Researcher: The target is coproheme decarboxylase from Chloroflexota.

Target sequence: MPNIEYGDYVKFSFFKARPSWRLLEPSRKSQLREEFSATIQEAGDDAGSPISSFSAVGTRADVDLLLFQSAPSVEAFHATAAAINRTEAAAHFDQPHSYLSLRRKTRYRHGGGNPEVERKDKRYFIVYPMTKTRPWYALSMEERQGMMNDHFRVGHGYPGVTINTTYSFGIDDPEFVVAFETDDPSDFVSLVMDLREVPGAQFTDSETPIFTTIRMPLSEALQAIG

Starting minibinder: GFDALFMENGVGKENRAAFREEARGLAADIFAGFRRRLREKGRDFSDGELQQQLDDLDAAFDEVPDDFEDAMEWVYDFISRRLARLQAR

Folding the sequences together gives this model.
């Protein structure tokens, strides 16, 4: 993959409440929510890298919460994870999924495609790992670029959907972690249906699991867990 | 479509007319698809408005960078901003 300039590392951390959380008294849950929230706020402040929170309650059976962090180093994620592990709250949550990835350096200053500078935060965040087949990498650079151009053409027809492709090759199990942002998930359904029809789609090996999540303050996401 | 010659040789004077034609076709396809989806939601814009977007792309084409990746990003940026304006109406 020639000429990629990388930006920040990104971490997608998925949490699921254990049965033991369900058995806690309401006042104890409140204390643990406050501990967890304070820990996450401090970790984001210490890293200079705010941590965004999303609820998966009701959209996935195996995940309640997604935390997303973008940072210039993997050590930020190590520090965040260590801080979480020191909380009592962490004893009541599993992490069934976790993705480490690398963002492409942002080129946009204003107004187009998928530049972070001009977008407003979207209500829905849809994340999945993705891997191409081995035959994909046997294609010439010309053939791959041609199929990627078709893919980009389709994606840019959906102005309400922000597309973030990150590179996980060699640093986690998938090759990519793709994150889509939209205020209307039906636009994403239509986008994916269109993407299934472009020639490059035949080279997708896996695009699961798919997590549809709802952006909200961490306090609200923690309350939604129960 | 956009071939390897653009990737390797850029979109300078020798390739510029060919790239312009491909970029116009790309824009036409994207705007037509967007209009179809907009109509499904009970909204529309005219054939004349679609043509105006393509004419505006042509009028701005001197601004397109010579590097192929930068040129593609410029074209997609142009299209996306125009789609967002149409969607916001």
């Amino acid at each position: 993959m020639p000429n990629i300039e990388y930006g920040d590392y990104v971490k997608f951390s998925f949490f699921k409440a254990r049965p033991s959380w369900r058995l806690l008294e309401p006042s104890r849950k409140s204390q643990l929510r406050e501990e967890f929230s304070a820990t996450i706020q401090e970790a984001g402040d210490d890293a200079g890298s705010p941590i965004s929170s999303f609820s998966a309650v009701g959209t996935r059976a195996d995940v309640d919460l997604l935390l997303f962090q973008s940072a210039p180093s993997v050590e930020a994620f190590h520090a965040t994870a260590a801080a979480i592990n020191r909380t009592e709250a962490a004893a009541h949550f599993d992490q069934p999924h976790s993705y480490l990835s690398l963002r492409r350096k942002t080129r946009y200053r204003h107004g187009g495609g998928n530049p972070e500078v001009e977008r407003k935060d979207k209500r829905y965040f849809i994340v999945y790992p993705m891997t191409k087949t081995r035959p994909w990498y046997a294609l010439s650079m010309e053939e791959r670029q041609g199929m990627m151009n078709d893919h980009f053409r389709v994606g840019h027809g959906y102005p309400g959907v922000t597309i973030n492709t990150t590179y996980s090759f060699g640093i986690d199990d998938p090759e990519f972690v793709v994150a889509f942002e939209t205020d209307d998930p039906s636009d994403f359904v239509s986008l994916v249906m269109d993407l299934r029809e472009v020639p490059g789609a035949q080279f997708t090996d896996s695009e699961t699991p798919i997590f549809t999540t709802i952006r909200m303050p961490l306090s609200e996401a923690l309350q939604a867990i129960g | 479509g956009f071939d390897a010659l653009f990737m390797e040789n850029g979109v300078g004077k020798e390739n510029r007319a060919a790239f312009r034609e491909e970029a116009r076709g790309l824009a036409a396809d994207i705007f037509a698809g967007f209009r179809r989806r907009l109509r499904e939601k009970g909204r529309d814009f005219s054939d004349g408005e679609l043509q105006q977007q393509l004419d505006d792309l042509d009028a701005a084409f001197d601004e397109v960078p010579d590097d192929f990746e930068d040129a593609m990003e410029w074209v997609y940026d142009f299209i996306s901003r125009r789609l967002a304006r149409l969607q916001a109406r």

Modeller: Every structure and binding outcome here comes from computation rather than experiment.

Researcher: Can you tell me whether K41N/L83R improves or worsens binding to the target?

Modeller: It greatly worsens predicted binding, so the starting design remains the current lead. Binder Lys41 forms salt bridges with target Asp184 and Asp187, while binder Leu83 rests on target Gly157 and Pro159. The variant cannot be placed reliably. Removing a paired charge and putting a charge at a nonpolar contact could each be responsible.

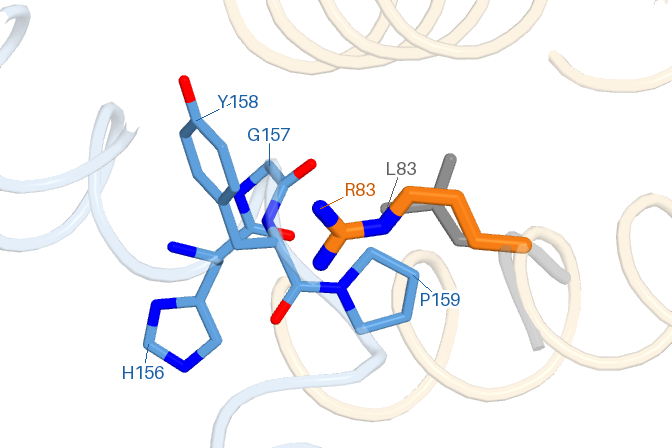
L83R with the variant laid onto the earlier pose, showing the old side chain in gray, the new in orange, and target His156, Gly157, Tyr158 and Pro159 in blue. Dashes in these pictures mark polar contacts in a single prediction; only those that persist from model to model count as bonds in the text.

Researcher: Could you give me your best estimate of whether E8G strengthens, weakens or preserves binding?

Modeller: Weakens, by this prediction. Neither residue at this position in the binder's first helix keeps a contact with the target, so contacts don't explain it. The pose shifts, and glycine's flexibility may destabilize the helix.

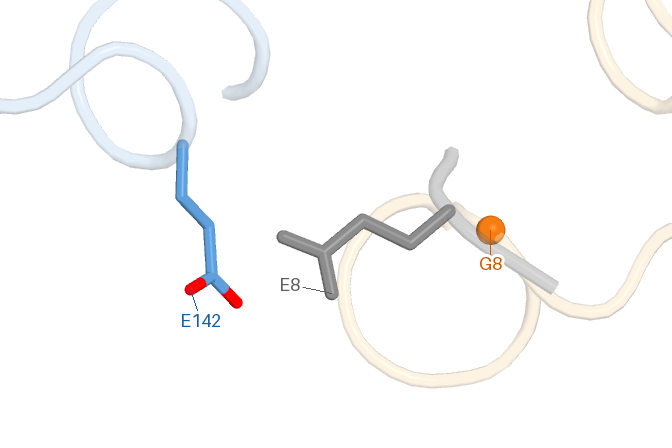
E8G, shown with target Glu142.

Researcher: Evaluate the effect of Q87Y on the binder's affinity.

Modeller: Predicted affinity increases, and this becomes the current lead. Gln87, in the binder's fourth helix, lies against target Pro159. Tyrosine covers both Pro159 and Gly160 and hydrogen-bonds to target Asp187. Its ring probably suits this loop's compact residues while carrying a hydroxyl within reach of the carboxylate.

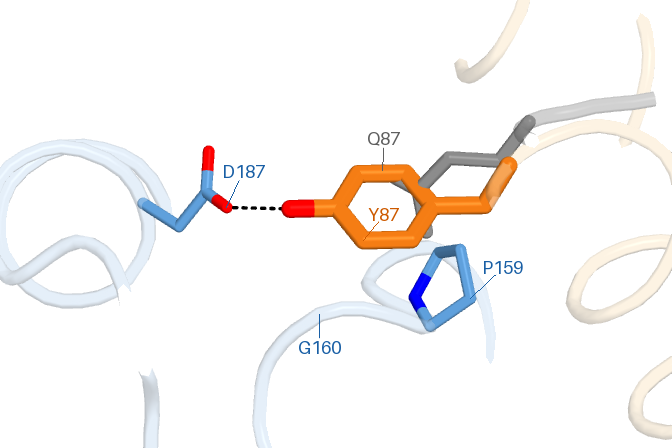
Q87Y, with target Pro159, Gly160 and Asp187.

Researcher: Does the M7D/E63A/L83F variant show enhanced affinity over the current lead?

Modeller: No, predicted affinity is sharply diminished, and no dependable binding arrangement emerges. In the current lead, binder Met7 touches target Gln145, binder Leu83 meets target Gly157 and Pro159, and binder Glu63 has no lasting partner. Aspartate may be too short and polar, or phenylalanine too bulky, but the three effects cannot be separated.

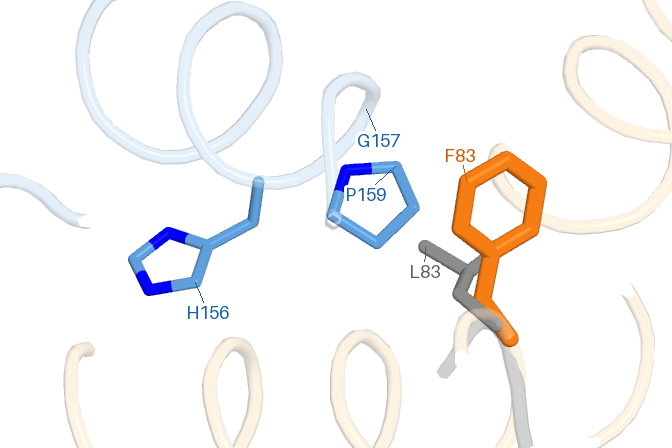
L83F, with target His156, Gly157 and Pro159.

Researcher: Is L26F tolerated without loss of affinity?

Modeller: Yes, with predicted affinity about unchanged, though it is not adopted here. Leu26, in the binder's second helix, touches target Arg153; phenylalanine also reaches Asn149 and Phe152. The pose shifts, giving binder Met7 and Ile30 extra packing, while binder Tyr76 and Leu83 lose some and binder Tyr87 loses its hydrogen bond. The gains and losses appear to cancel.

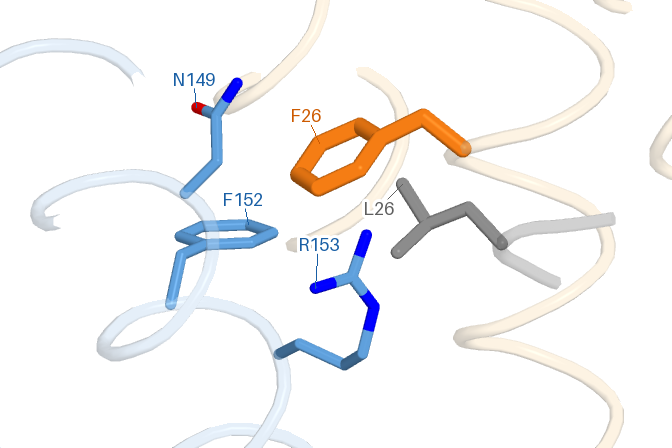
L26F, with target Asn149, Phe152 and Arg153.

Researcher: Does E73W improve or worsen binding?

Modeller: It worsens predicted binding. Glu73, in the binder's fourth helix, only grazes target Arg107 and Arg109, whereas tryptophan lies against target Arg104. The binder moves, gaining some contacts but losing others, including its Lys41 salt bridge to target Asp184. An acid may suit this arginine-rich patch better than a large neutral ring.

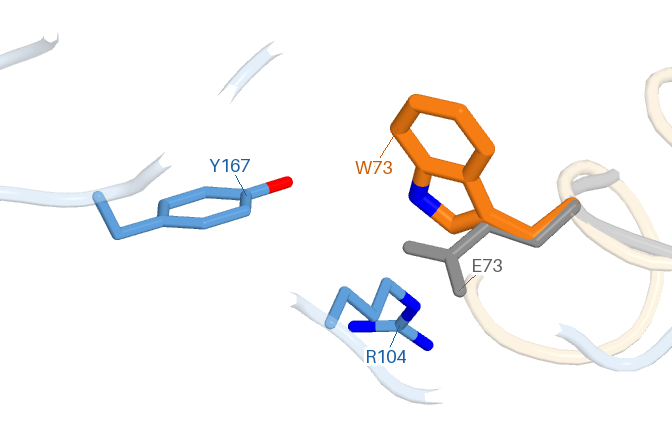
E73W with the old binder laid onto the new pose, showing target Arg104 and Tyr167.

Researcher: What is your best estimate for D77T: is binding strengthened, weakened or preserved?

Modeller: Weakened, by the computed estimate. Asp77, also in the binder's fourth helix, sits against target His110, which threonine hardly reaches. Losing that contact and a negative charge beside a basic loop plausibly accounts for it. Threonine is also a relatively poor helix former.

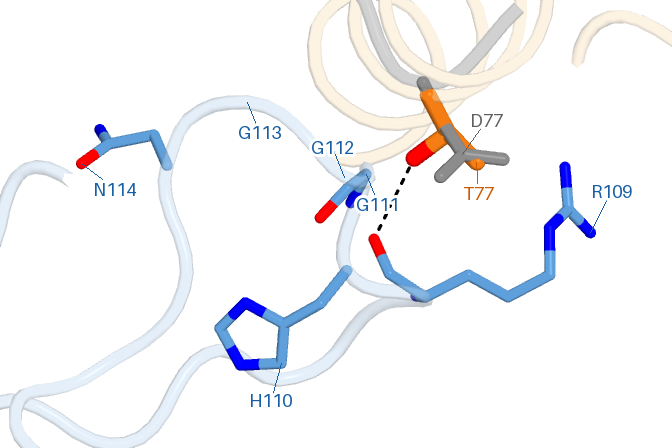
D77T, with the target loop from Arg109 to Asn114.

Researcher: Evaluate the effect of K41E/D70K on affinity.

Modeller: Predicted affinity decreases steeply. Binder Glu41 loses the salt bridges that lysine makes with target Asp184 and Asp187. At binder position 70, the bridge to target Arg107 gives way to one with target Glu5, and the pose shifts. Both reversals put like charges where opposite charges were paired, which the new bridge apparently cannot offset. Their separate costs are unknown.

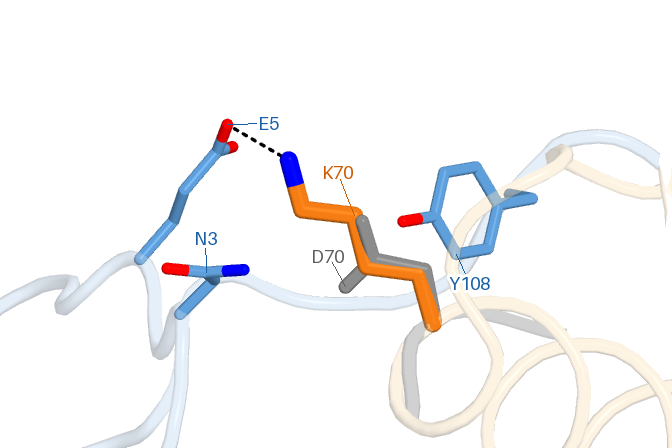
D70K with the old binder laid onto the new pose, showing target Asn3, Glu5 and Tyr108.

Researcher: Does A4S/S80A show enhanced affinity over the current lead?

Modeller: No, modelled affinity is diminished. In the binder's first helix, Ser4 meets target Glu142 more fully than alanine does. In its fourth, Ala80 gives up serine's faint contacts with target Asn114 and His156. A polar group may be useful at position 80, but either mutation could cause the decline.

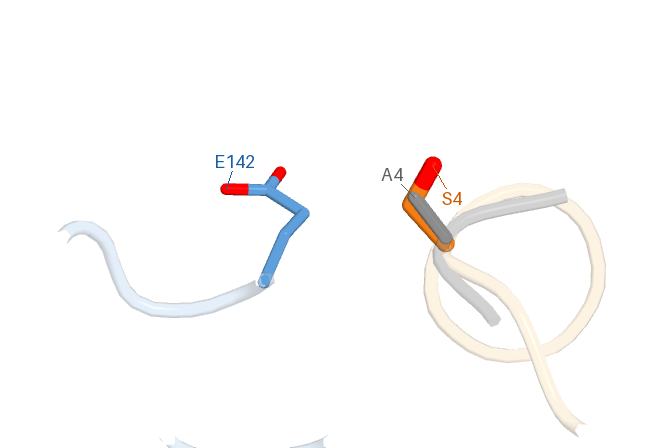
A4S, with target Glu142.

Researcher: Is S80D tolerated without loss of affinity?

Modeller: Yes, and predicted affinity even improves, so S80D joins Q87Y in the current lead. Where serine only brushes target His156, aspartate rests against it and forms a hydrogen bond. The longer side chain probably brings an acceptor within reach of the histidine ring. Binder Glu73 also gains contact with target Arg107.

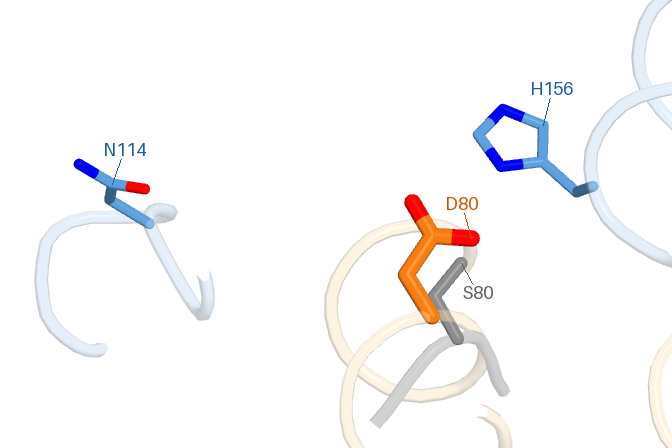
S80D, with target Asn114 and His156.

Researcher: Can you tell me whether Y76F improves or worsens binding?

Modeller: It worsens it, in the prediction. Tyr76, in the binder's fourth helix, nestles against target Phe152, Arg153 and His156 and hydrogen-bonds to the Arg153 backbone. Phenylalanine keeps only the contacts with Phe152 and His156. The two residues differ by just a hydroxyl, suggesting that this group helps anchor the ring.

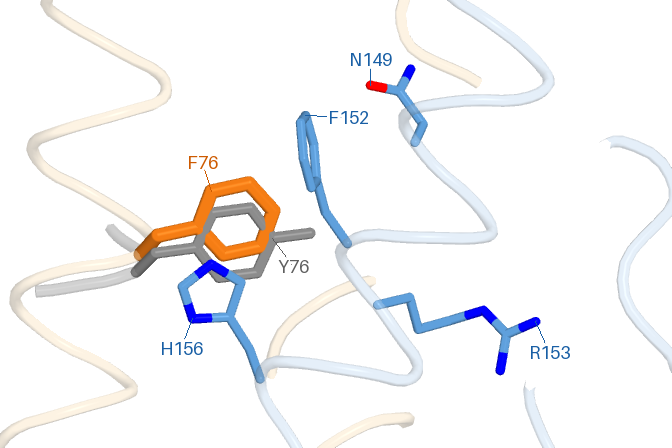
Y76F, with target Asn149, Phe152, Arg153 and His156.

Researcher: Would you estimate that I30L/R37K strengthens, weakens or preserves binding?

Modeller: It is predicted to weaken it greatly. Both mutations lie in the binder's second helix, where Leu30 keeps isoleucine's contacts with target Arg153 and His156. Binder Lys37 retains the hydrogen bond to the target's Gly157 backbone and the contact with Tyr158, but loses the salt bridge to Asp194. Arginine's broad guanidinium group may span partners that lysine cannot, although I30L could contribute too.

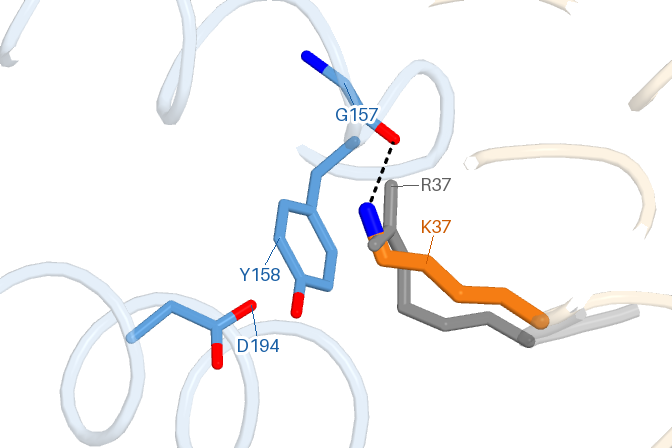
R37K, with target Gly157, Tyr158 and Asp194.

Researcher: Evaluate the effect of L26D on affinity.

Modeller: Computed affinity decreases sharply, even though aspartate keeps leucine's contact with target Arg153 and adds a salt bridge to it. Binder Tyr76 loses its hold on target Phe152 and the Arg153 backbone. Since phenylalanine is tolerated here, the position seems to favor nonpolar bulk. Stripping water from a carboxylate can cost more than a salt bridge returns.

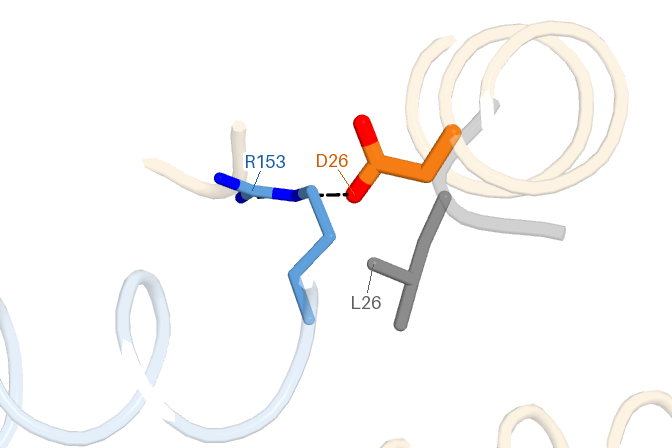
L26D, with target Arg153.

Researcher: Does the R37S variant show enhanced affinity over the current lead?

Modeller: No, predicted affinity is greatly diminished. Serine still touches target Tyr158, but loses both the hydrogen bond to the Gly157 backbone and the salt bridge to Asp194. Some contacts from the binder's fourth helix disappear as well. This single mutation supports the inference that arginine's reach and charged tip matter here.

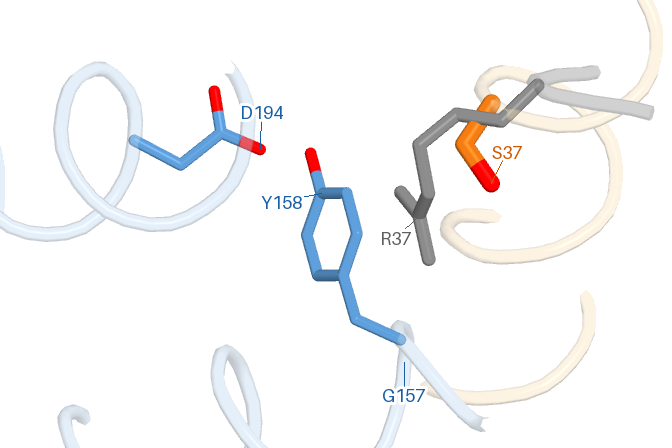
R37S, with target Gly157, Tyr158 and Asp194.

Researcher: Is M7T/L83N tolerated without loss of affinity?

Modeller: No, a large loss is predicted. Met7, in the binder's first helix, lies along target Glu142 and Gln145, while the shorter threonine holds neither. Binder Asn83 keeps leucine's contact with target Pro159, drops Gly157 and hydrogen-bonds to the His156 backbone. That bond apparently cannot make up for the lost packing, though neither mutation can be singled out.

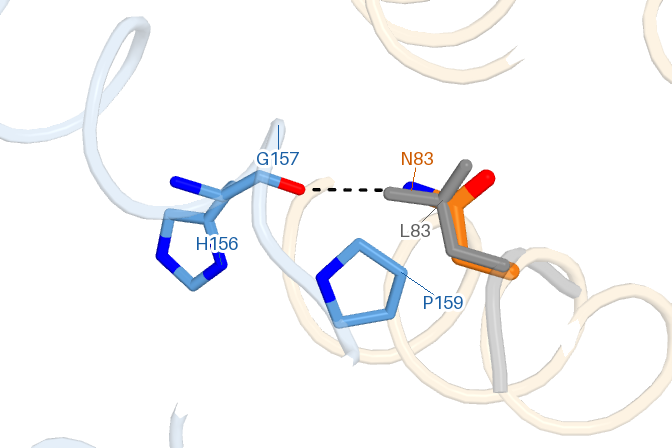
L83N, with target His156, Gly157 and Pro159.

Researcher: Does L26F/R81H improve or worsen binding?

Modeller: It improves predicted binding, and both mutations enter the current lead. Binder Phe26 again extends from target Arg153 to Asn149 and Phe152. In the binder's fourth helix, His81 settles against target His110 and Pro115, which arginine only skims. The pose shifts, adding packing for binder Phe34 but breaking binder Glu69's salt bridge to target Arg107. L26F alone looks neutral, which hints that the compact histidine ring helps, but that comparison lacks S80D, so the gain may depend on the combination.

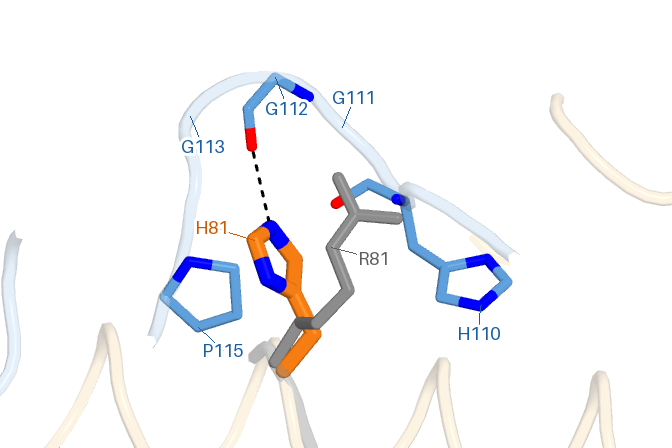
R81H with the old binder laid onto the new pose, showing target His110, Gly111 to Gly113, and Pro115.

Researcher: Could you give me your best estimate of whether G1S/G33T/F68Y strengthens, weakens or preserves binding?

Modeller: Strengthens, by this prediction, and all three are kept. Binder position 1 has no persistent target contact either way, and binder position 33 still only brushes target Gly157. In the binder's fourth helix, Tyr68 keeps phenylalanine's contact with target Gln145 and adds a hydrogen bond to Asn149. Binder Tyr76 also gains one to the target's Met148 backbone. The added hydroxyl is a plausible cause, but replacing a helical glycine could also help, and no variant separates them.

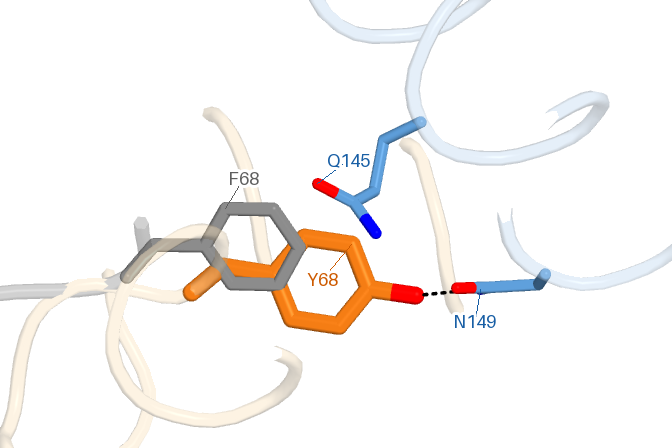
F68Y, with target Gln145 and Asn149.

Researcher: Which design comes out best overall?

Modeller: The one carrying G1S/L26F/G33T/F68Y/S80D/R81H/Q87Y. It is predicted to bind far better than the start, with a confidently modelled interface.

Its sequence is: SFDALFMENGVGKENRAAFREEARGFAADIFATFRRRLREKGRDFSDGELQQQLDDLDAAFDEVPDDYEDAMEWVYDFIDHRLARLYAR

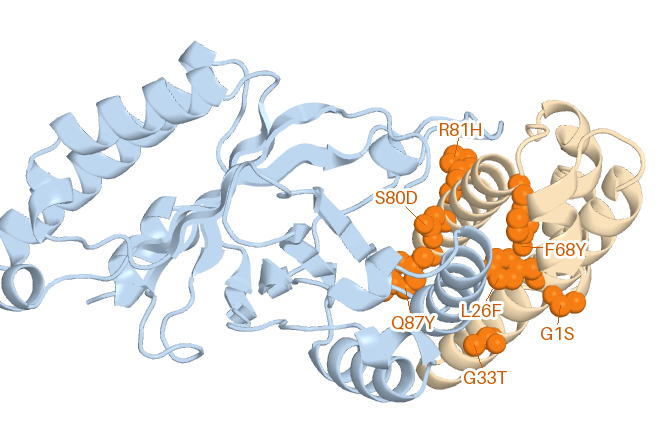
The whole final complex, with the target in pale blue, the binder in pale orange and side chains that differ from the start as orange spheres.

Researcher: What does this target want from a binder?

Modeller: The predictions favor nonpolar and aromatic side chains along the target helix from Met141 to His156, supplied by binder Met7, Phe26, Ile30, Tyr68 and Tyr76. Hydrogen bonds supplement that packing, through both tyrosine hydroxyls and from binder Asp80 to target His156. Around target Pro159, they favor rings and hydrophobic bulk, as in binder Phe34, Leu38 and Tyr87.

They also favor matched charges around this core. Binder Arg37 links the target's Gly157 backbone and Asp194, and binder Lys41 pairs with target Asp184 and Asp187. Acids at binder positions 70, 73 and 77 face target Arg104 and Arg107, while binder Trp74, Phe78 and His81 lay their rings along the target loop from Tyr108 to Pro115.

The predictions argue against shortening binder Arg37, removing the hydroxyl from its Tyr76, placing an acid at 26 or glycine at 8, and trading the acids at 73 and 77 for tryptophan and threonine. Reversing the charges at 41 and 70, or replacing binder Met7 and Leu83, also looks unfavorable, though that evidence comes only from combined mutations. A new salt bridge or hydrogen bond seems most useful when the surrounding packing survives.